Target, an enoyl-CoA hydratase from Actinomycetes: MSVVVDRDGPVTIVSIDRAEARNAVDHVHAAALTEAFEEFDKDDEASVAVLHGRGGVFCAGADLKAVARGEVNIGAPGEGPAGMGPTRLLLSKPVIAAVDGYAVAGGLELAIWADLRVADPGAVFGVFCRRWGVPLIDGGTIRLPRLIGHSHALDMILTGRPVDAEEAHRMGLANRISAPGQALAEAVELARQLAGFPQVCMRQDRLSSYAQHDLPIGAAIGSEWQHGVVSLASDSVTGAGRFAAGAGRHGSFGGLEDA

Starting binder, a nanobody of 123 residues: QVQLQESGGGLVQAGDSLRLSCAASGRTSSIYSMGWFRQAPGKEREFVAASAGSTYDADSVKGRFTISRNNAKNTVYLQMNSLKPEDTAVYYCVAAVVERDSDTGELTLTDYWGQGTQVTVSS

Modelled complex:
Amino acid sequence: MSVVVDRDGPVTIVSIDRAEARNAVDHVHAAALTEAFEEFDKDDEASVAVLHGRGGVFCAGADLKAVARGEVNIGAPGEGPAGMGPTRLLLSKPVIAAVDGYAVAGGLELAIWADLRVADPGAVFGVFCRRWGVPLIDGGTIRLPRLIGHSHALDMILTGRPVDAEEAHRMGLANRISAPGQALAEAVELARQLAGFPQVCMRQDRLSSYAQHDLPIGAAIGSEWQHGVVSLASDSVTGAGRFAAGAGRHGSFGGLEDA
Amino acid sequence: QVQLQESGGGLVQAGDSLRLSCAASGRTSSIYSMGWFRQAPGKEREFVAASAGSTYDADSVKGRFTISRNNAKNTVYLQMNSLKPEDTAVYYCVAAVVERDSDTGELTLTDYWGQGTQVTVSS
Repeated sequence: MSVVVDRDGPVTIVSIDRAEARNAVDHVHAAALTEAFEEFDKDDEASVAVLHGRGGVFCAGADLKAVARGEVNIGAPGEGPAGMGPTRLLLSKPVIAAVDGYAVAGGLELAIWADLRVADPGAVFGVFCRRWGVPLIDGGTIRLPRLIGHSHALDMILTGRPVDAEEAHRMGLANRISAPGQALAEAVELARQLAGFPQVCMRQDRLSSYAQHDLPIGAAIGSEWQHGVVSLASDSVTGAGRFAAGAGRHGSFGGLEDA
Repeated sequence: QVQLQESGGGLVQAGDSLRLSCAASGRTSSIYSMGWFRQAPGKEREFVAASAGSTYDADSVKGRFTISRNNAKNTVYLQMNSLKPEDTAVYYCVAAVVERDSDTGELTLTDYWGQGTQVTVSS
């Protein structure tokens, strides 16, 4: 019926709960997803989010019925909400998509908006909207080639063909393949592992990696340095202190729960 | 290995309504979407509407036709209101099925078509 937000310590789980519509996102669910991730990003007790669809399907795409009836509009970037919700946001903290079943059309765009994808062996990715002339306007033509290279991306974009979990993993679209039925559980475990690292450094390295796409190499190195200086003033020094005081003599990070 | 059975076609007058049904049988668990195309005499087959969790309508029928789907029965419906003579066509049900090609092992999105049902709208 809606978007459900659950907390598991430093992990926030954001679930699309509309299984009867294969978790298709209409304007109401798009707004709820956006709000959920904005609240996650502001929450000092939350480190990593997991995006999931309940009922065995990640997301089958946008539900454009209200837009088609003229009841709502999808605004241009900067002029209104994205059709799929959070796909115009760049958060300060990481998101992992846990993908069961279909992640197709706008659902593919949601999946690749996340930083990482953990796919069930039965997951299917695709630009299935190809067949109905509905465009990719939630970042698909930008993020997909950045993730899997332009040639693989154009094959998916132009043909609309389905891609299974094994192929998605080979091309770099899925970072992990879970045990059957375990995509959510394994994504949460990965999120928990990320939450155990020094957070400032991890978040700055992530932002640095995103920032470089549009920068010449010299400016990109400068941007990397600026992100790194934030980390050197914060978590890196704290981590080194714990390591020198003995937390690291066994190769353990067991005492690093402080942010 | 999906079979489609359309029903509900017929002869009606302009302004009337008609409801088409299409029931799928066979390996229905792999159906991604169900929908409708139509072909008027001497014209190419054109998209009408599809349901794949969300719905998609062609501009030519926007506001007049409504697609709905009963997943438990693997049946799709097309409610056609305010019918016009230009809606006269054979209406085909189509199911798009995610399946693995037995020869190549490739995953495909394959269309299965019904035999069609005639809709004739007289002026």

The site on the target combines helical residues (F128, R131, W132), strand residues (Y102, V104, V124) and loops that include R22, the stretch from A60 to A66, V134, P162 and D164. At the start, the binder's CDR1 lies against target R22 and the aromatic residues, CDR2 meets A62, K65, W132 and V134, and CDR3 extends toward R131, P162 and D164. Numbering runs sequentially along each chain and follows no antibody scheme. All structures and binding effects described here are computed, and none has been measured.

Trial 1 introduces G53R and S54N into CDR2, and predicted affinity falls sharply. In the starting design, binder G53 grazes target A21, R22 and A24, while S54 hydrogen bonds to the backbone of target A62. The variant cannot be placed reliably, so there are no new contacts to inspect. Arginine may bring too much bulk and positive charge near target R22, although its effect cannot be separated from that of the asparagine. Both mutations are discarded.

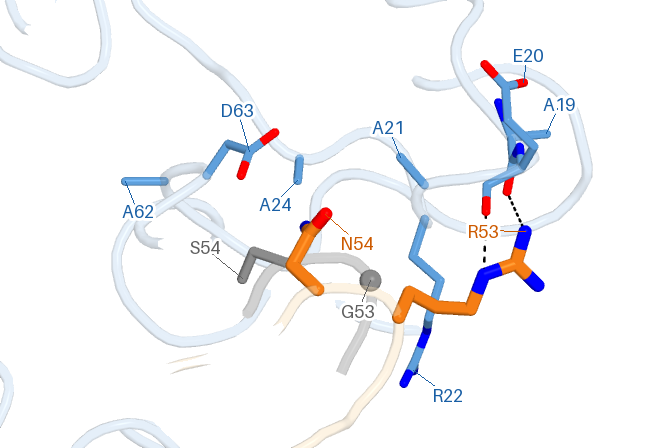
G53R and S54N near target A21, R22, A24 and A62, with old side chains in gray, new ones in orange and target residues in blue. These views use one predicted model apiece and draw its polar contacts as dashes; the text counts only contacts that most of the models share.

Trial 2 makes V94I in CDR3, and predicted affinity is essentially unchanged. Neither valine nor the slightly larger isoleucine keeps a steady contact with the target. Elsewhere, binder S54 moves its hydrogen bond from the backbone of target A62 to that of A60 and settles against G61, with no evident net benefit. Valine stays.

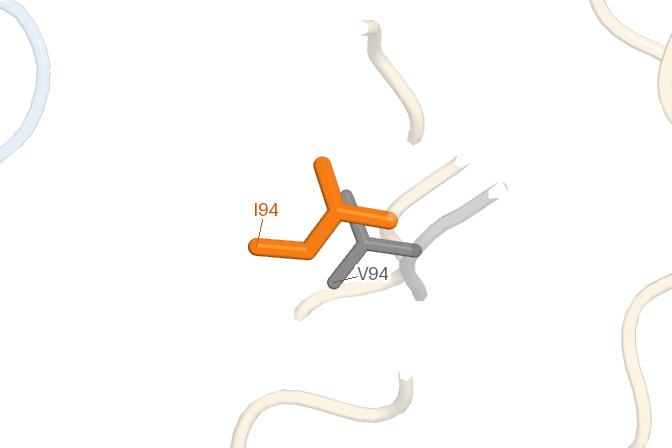
V94I, with no target residue close enough to be drawn.

Trial 3 pairs Y32F in CDR1 with V98L in CDR3, and the modelled interface improves. Binder Y32 rests against target Y102, V104, F128 and W132. Phenylalanine, which lacks the hydroxyl, gives up W132 but keeps the others and adds packing against R22, while retaining the backbone hydrogen bond to that residue. At binder position 98, the longer leucine keeps target Y102 and exchanges F128 for P162.

The neighbours adjust too. Binder F37 and V94 meet target W132 as S33 leaves it, A52 replaces I31 as a hydrogen-bond partner of target R22, and S54 loses its bond to target A62. A closer nonpolar fit is a plausible explanation, but neither mutation can take the credit alone. The double mutant becomes the best design so far.

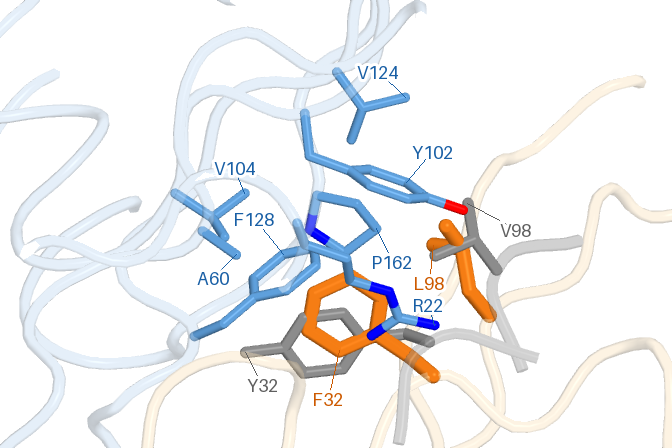
Y32F and V98L among target R22, Y102, V104, F128 and P162.

In trial 4, the CDR3 mutation D111E underperforms in silico. Aspartate and glutamate both lie against target R131 and form a salt bridge with it. Meanwhile, binder A52 loses its hydrogen bond to target R22 and S54 regains one to target A62. These contacts do not clearly explain the decline, though the longer, more flexible glutamate may cost more to hold in place. D111 is retained.

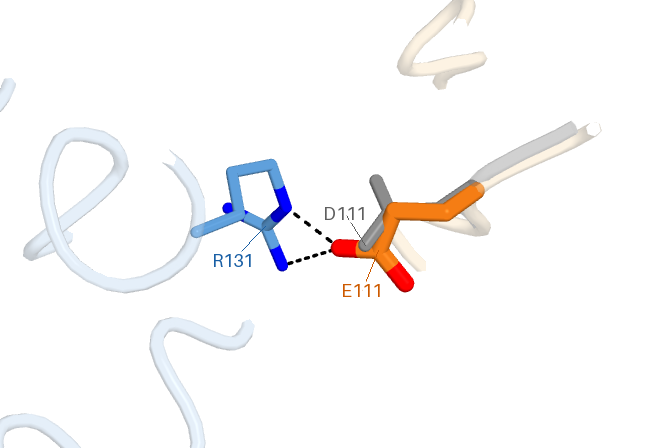
D111E beside target R131.

Trial 5 tests L98G, and predicted affinity is much lower. Binder L98 fits against target Y102 and P162, whereas the glycine variant yields no dependable model of the complex. Valine and leucine both offer a nonpolar side chain here, so glycine probably leaves a gap and may also loosen CDR3. Leucine remains.

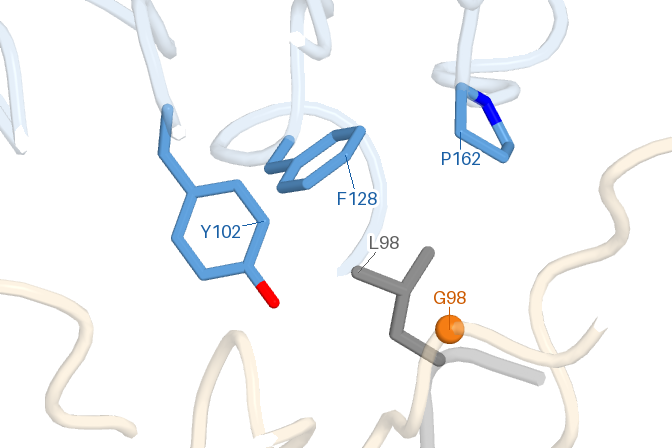
L98G next to target Y102, F128 and P162.

Trial 6 combines S54D in CDR2 with R100D in CDR3, and the modelled interface deteriorates severely. Before the change, binder S54 touches target G61 and hydrogen bonds to the backbone of A60, and binder R100 forms a salt bridge with target D164. Afterwards, the binder's position is uncertain. R100D would turn an attractive pair into a repulsive one, and S54D would put an acid near target D63. Either could be responsible, and neither is kept.

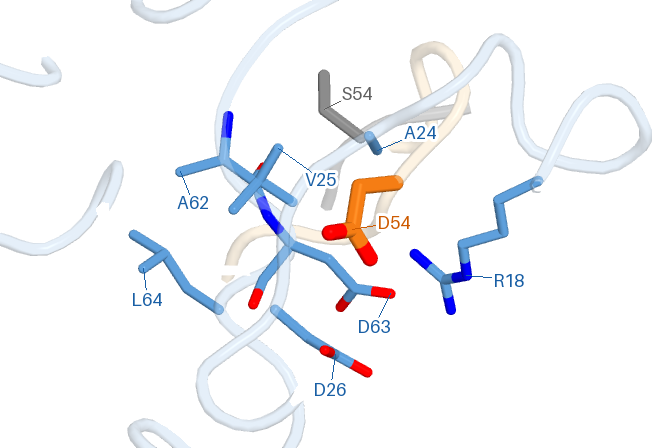
S54D, laid onto the earlier design's pose, near target A24, D26, A62 and D63.

With A50F in CDR2 and L109V in CDR3, trial 7 underperforms in silico by a wide margin. Binder A50 sits against target W132, and L109 contacts target F128, R131 and P162, with a backbone hydrogen bond to R131. No trustworthy arrangement emerges for the variant. A phenyl ring may crowd the tryptophan, and the shorter valine may fail to span leucine's partners, but the trial cannot distinguish these possibilities. The pair is dropped.

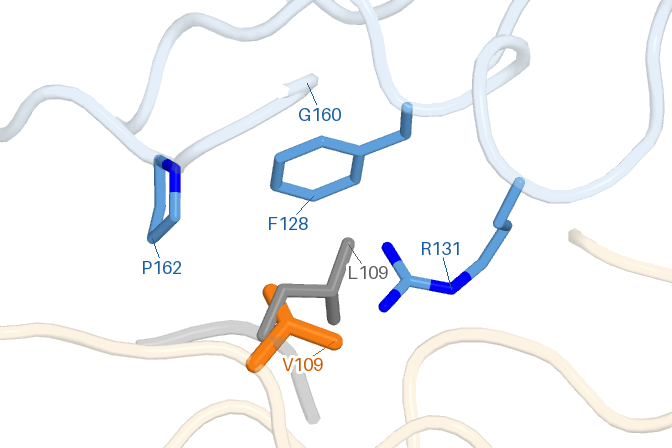
L109V among target F128, R131, G160 and P162.

Trial 8 brings in A50D and L107E, and predicted affinity drops steeply. Binder A50 adjoins target W132, while L107 in CDR3 covers target V124, P162 and D164. The variant has no reliably modelled binding mode. Both mutations put a carboxylate on largely nonpolar surface, where shedding water is costly, and the glutamate would also approach the negative charge of target D164. Their individual effects are unknown, and both are set aside.

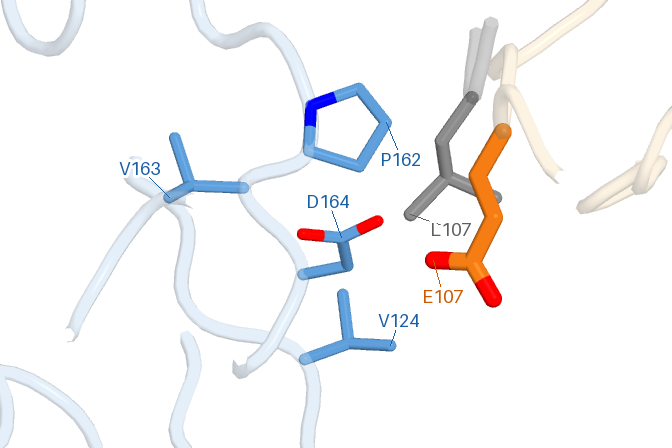
L107E beside target V124, P162 and D164.

Trial 9 makes Y56L in CDR2, and the variant performs about equally in silico. Binder Y56 leans on target L64 and V134, whereas leucine only brushes L64 and W132. The lighter contact carries no apparent cost, which suggests that the ring contributes little in this arrangement of the loop. The best design so far keeps its tyrosine.

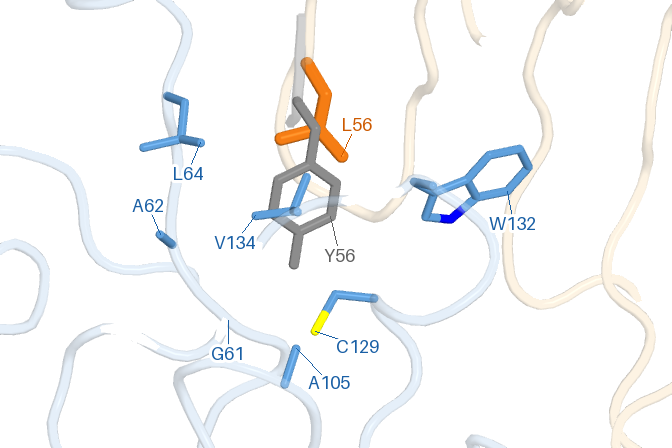
Y56L near target L64, W132 and V134.

Trial 10 introduces G35K in CDR1, and predicted affinity is far lower. Binder G35 makes only a glancing contact with target W132, and with lysine the complex cannot be modelled with confidence. Slight contact need not mean spare room: a long, charged side chain would probably crowd the tryptophan and bring like charge toward target R131. Glycine is preserved.

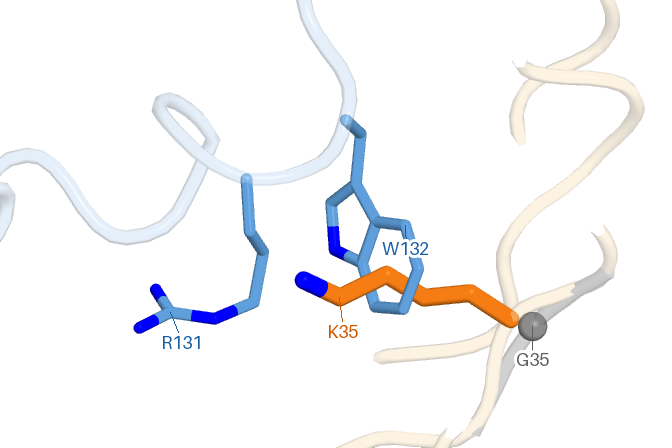
G35K, laid onto the earlier design's pose, beside target R131 and W132.

Trial 11 changes CDR2 with S54G and D57Y, and predicted affinity rises. Binder S54 had been touching target G61 and hydrogen bonding to the backbone of A60. Glycine merely skims target A21, A24, A62 and D63. Binder position 57 contacts target A68 both as aspartate and as tyrosine. Alongside these changes, binder Y56 gains a hydrogen bond to the backbone of target A62, and A52 loses its bond to target R22.

Glycine may let the loop settle differently, and tyrosine may suit a nonpolar neighbour better than aspartate does, but the gain belongs to the pair. Both mutations enter the best design so far.

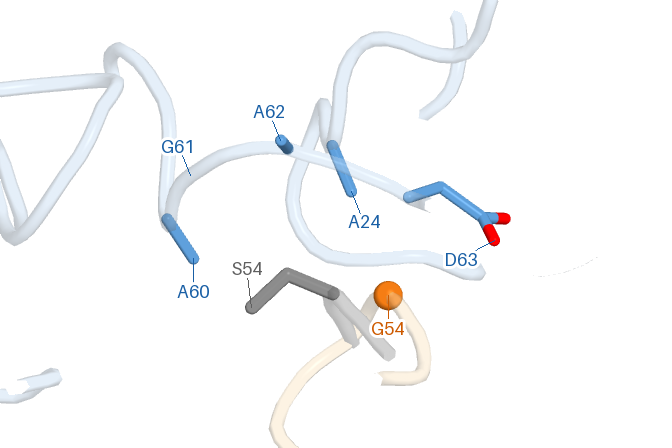
S54G alongside target A24, A60, G61, A62 and D63.

In trial 12, T108V alters CDR3 and predicted affinity falls. Threonine and valine are similar in shape, and each has only a marginal contact with target P162. Binder V94 loses its contact with target W132, so an indirect effect on the loop is possible, but the contacts at position 108 do not account for the result. Threonine stays.

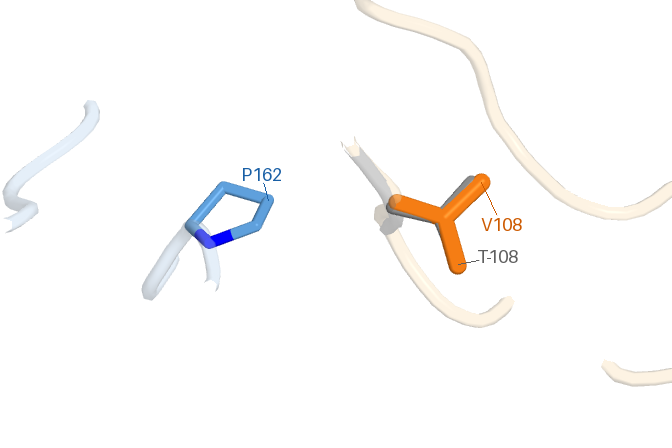
T108V near target P162.

Trial 13 applies Y56L again, now alongside G54 and Y57, and it outperforms the best design so far in silico. In this background, binder Y56 contacts target A62, L64, W132 and V134 and hydrogen bonds to the A62 backbone. Leucine gives up A62 but nestles against the other nonpolar residues. Binder T55 gains a backbone hydrogen bond to target D63, while binder Y57, K62 and G63 lose their contacts with target A68.

The same mutation was neutral in trial 9, so its value appears to depend on the neighbouring changes, which may let leucine seat more closely. Y56L is carried forward.

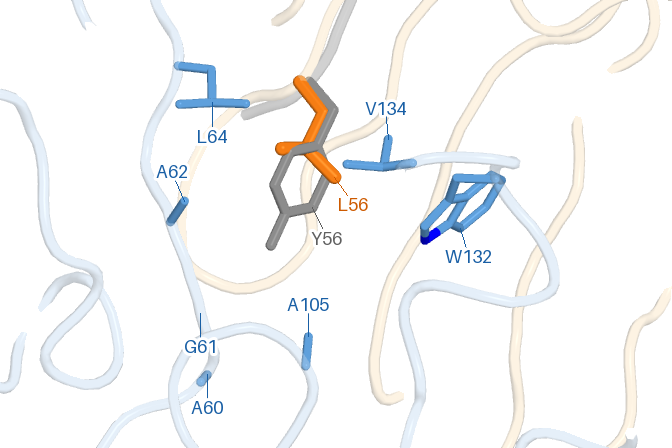
Y56L among target A62, L64, W132 and V134.

Trial 14 follows with L56F, and the modelled interface deteriorates markedly. Phenylalanine keeps target L64 and V134 and touches A62, but loses W132. Binder T55 loses its backbone hydrogen bond to target D63, Y57 leaves target K65, and the contacts with target A68 return. The ring seems to restore a tyrosine-like arrangement without the hydroxyl that let tyrosine bond to target A62. Leucine is retained.

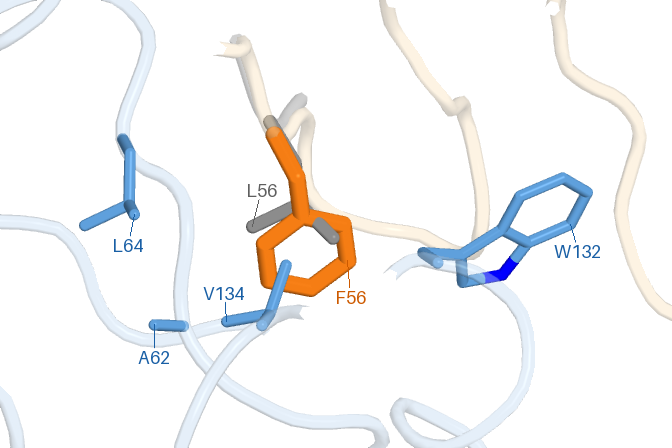
L56F beside target A62, L64, W132 and V134.

Trial 15 tests F32L in CDR1, and predicted affinity falls a long way. Leucine preserves the backbone hydrogen bond to target R22 and the contacts with Y102 and F128, but loses phenylalanine's packing against R22 and V104. Binder V94 also parts from target W132, although binder Y57, K62 and G63 regain target A68. Tyrosine and phenylalanine both reach target V104, suggesting that a broad ring fills this space better. F32 remains.

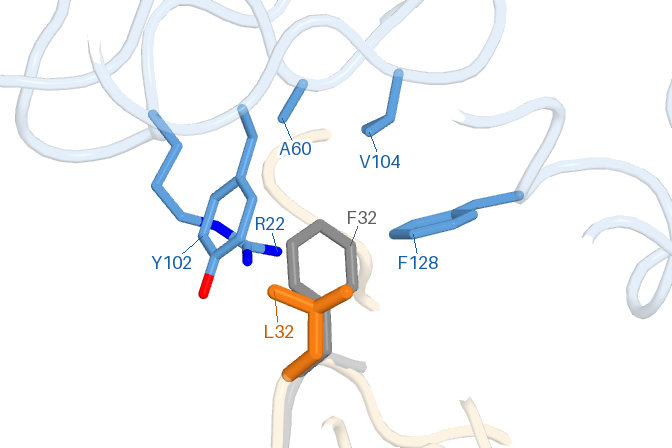
F32L among target R22, Y102, V104 and F128.

The best design overall comes from trial 13 and carries Y32F, S54G, Y56L, D57Y and V98L. Its interface is modelled with confidence, and its predicted affinity is much higher than that of the starting nanobody.

Final binder: QVQLQESGGGLVQAGDSLRLSCAASGRTSSIFSMGWFRQAPGKEREFVAASAGGTLYADSVKGRFTISRNNAKNTVYLQMNSLKPEDTAVYYCVAAVLERDSDTGELTLTDYWGQGTQVTVSS

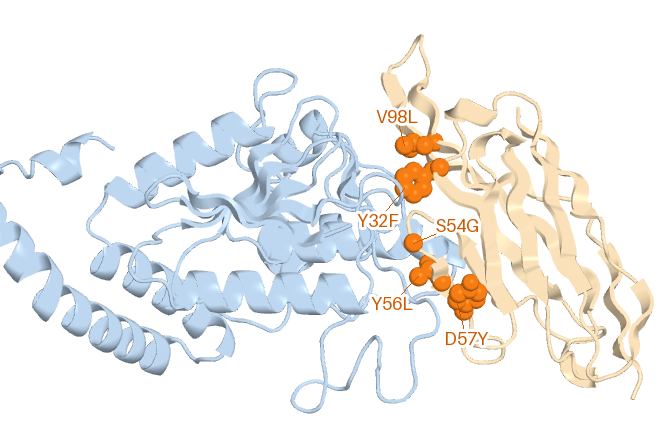
The whole final complex, with the target in pale blue, the binder in pale orange and the side chains that differ from the start as orange spheres.

For this target, the predictions favor well-fitted nonpolar contacts with charged pairs alongside. Binder position 32 is best served by an aromatic ring against target R22, Y102, V104 and F128, and position 98 by an aliphatic side chain such as leucine against target Y102 and P162. Target W132 is surrounded by binder F37, F47, A50, L56 and V94. At binder position 56, leucine is preferred to either ring tested once G54 and Y57 are present, with neighbouring T55 hydrogen bonding to target D63 and L64. In CDR3, the favored design keeps L107 and L109 around target P162, threonine at 108, R100 opposite target D164, and the short acid D111 opposite target R131.

The predictions argue against shrinking binder F32 or L98, lengthening D111, or putting lysine at position 35. On the weaker evidence of paired mutations, they also discourage bulk or charge at binder positions 50 and 53, acids at 54, 100 and 107, and a shorter side chain at 109.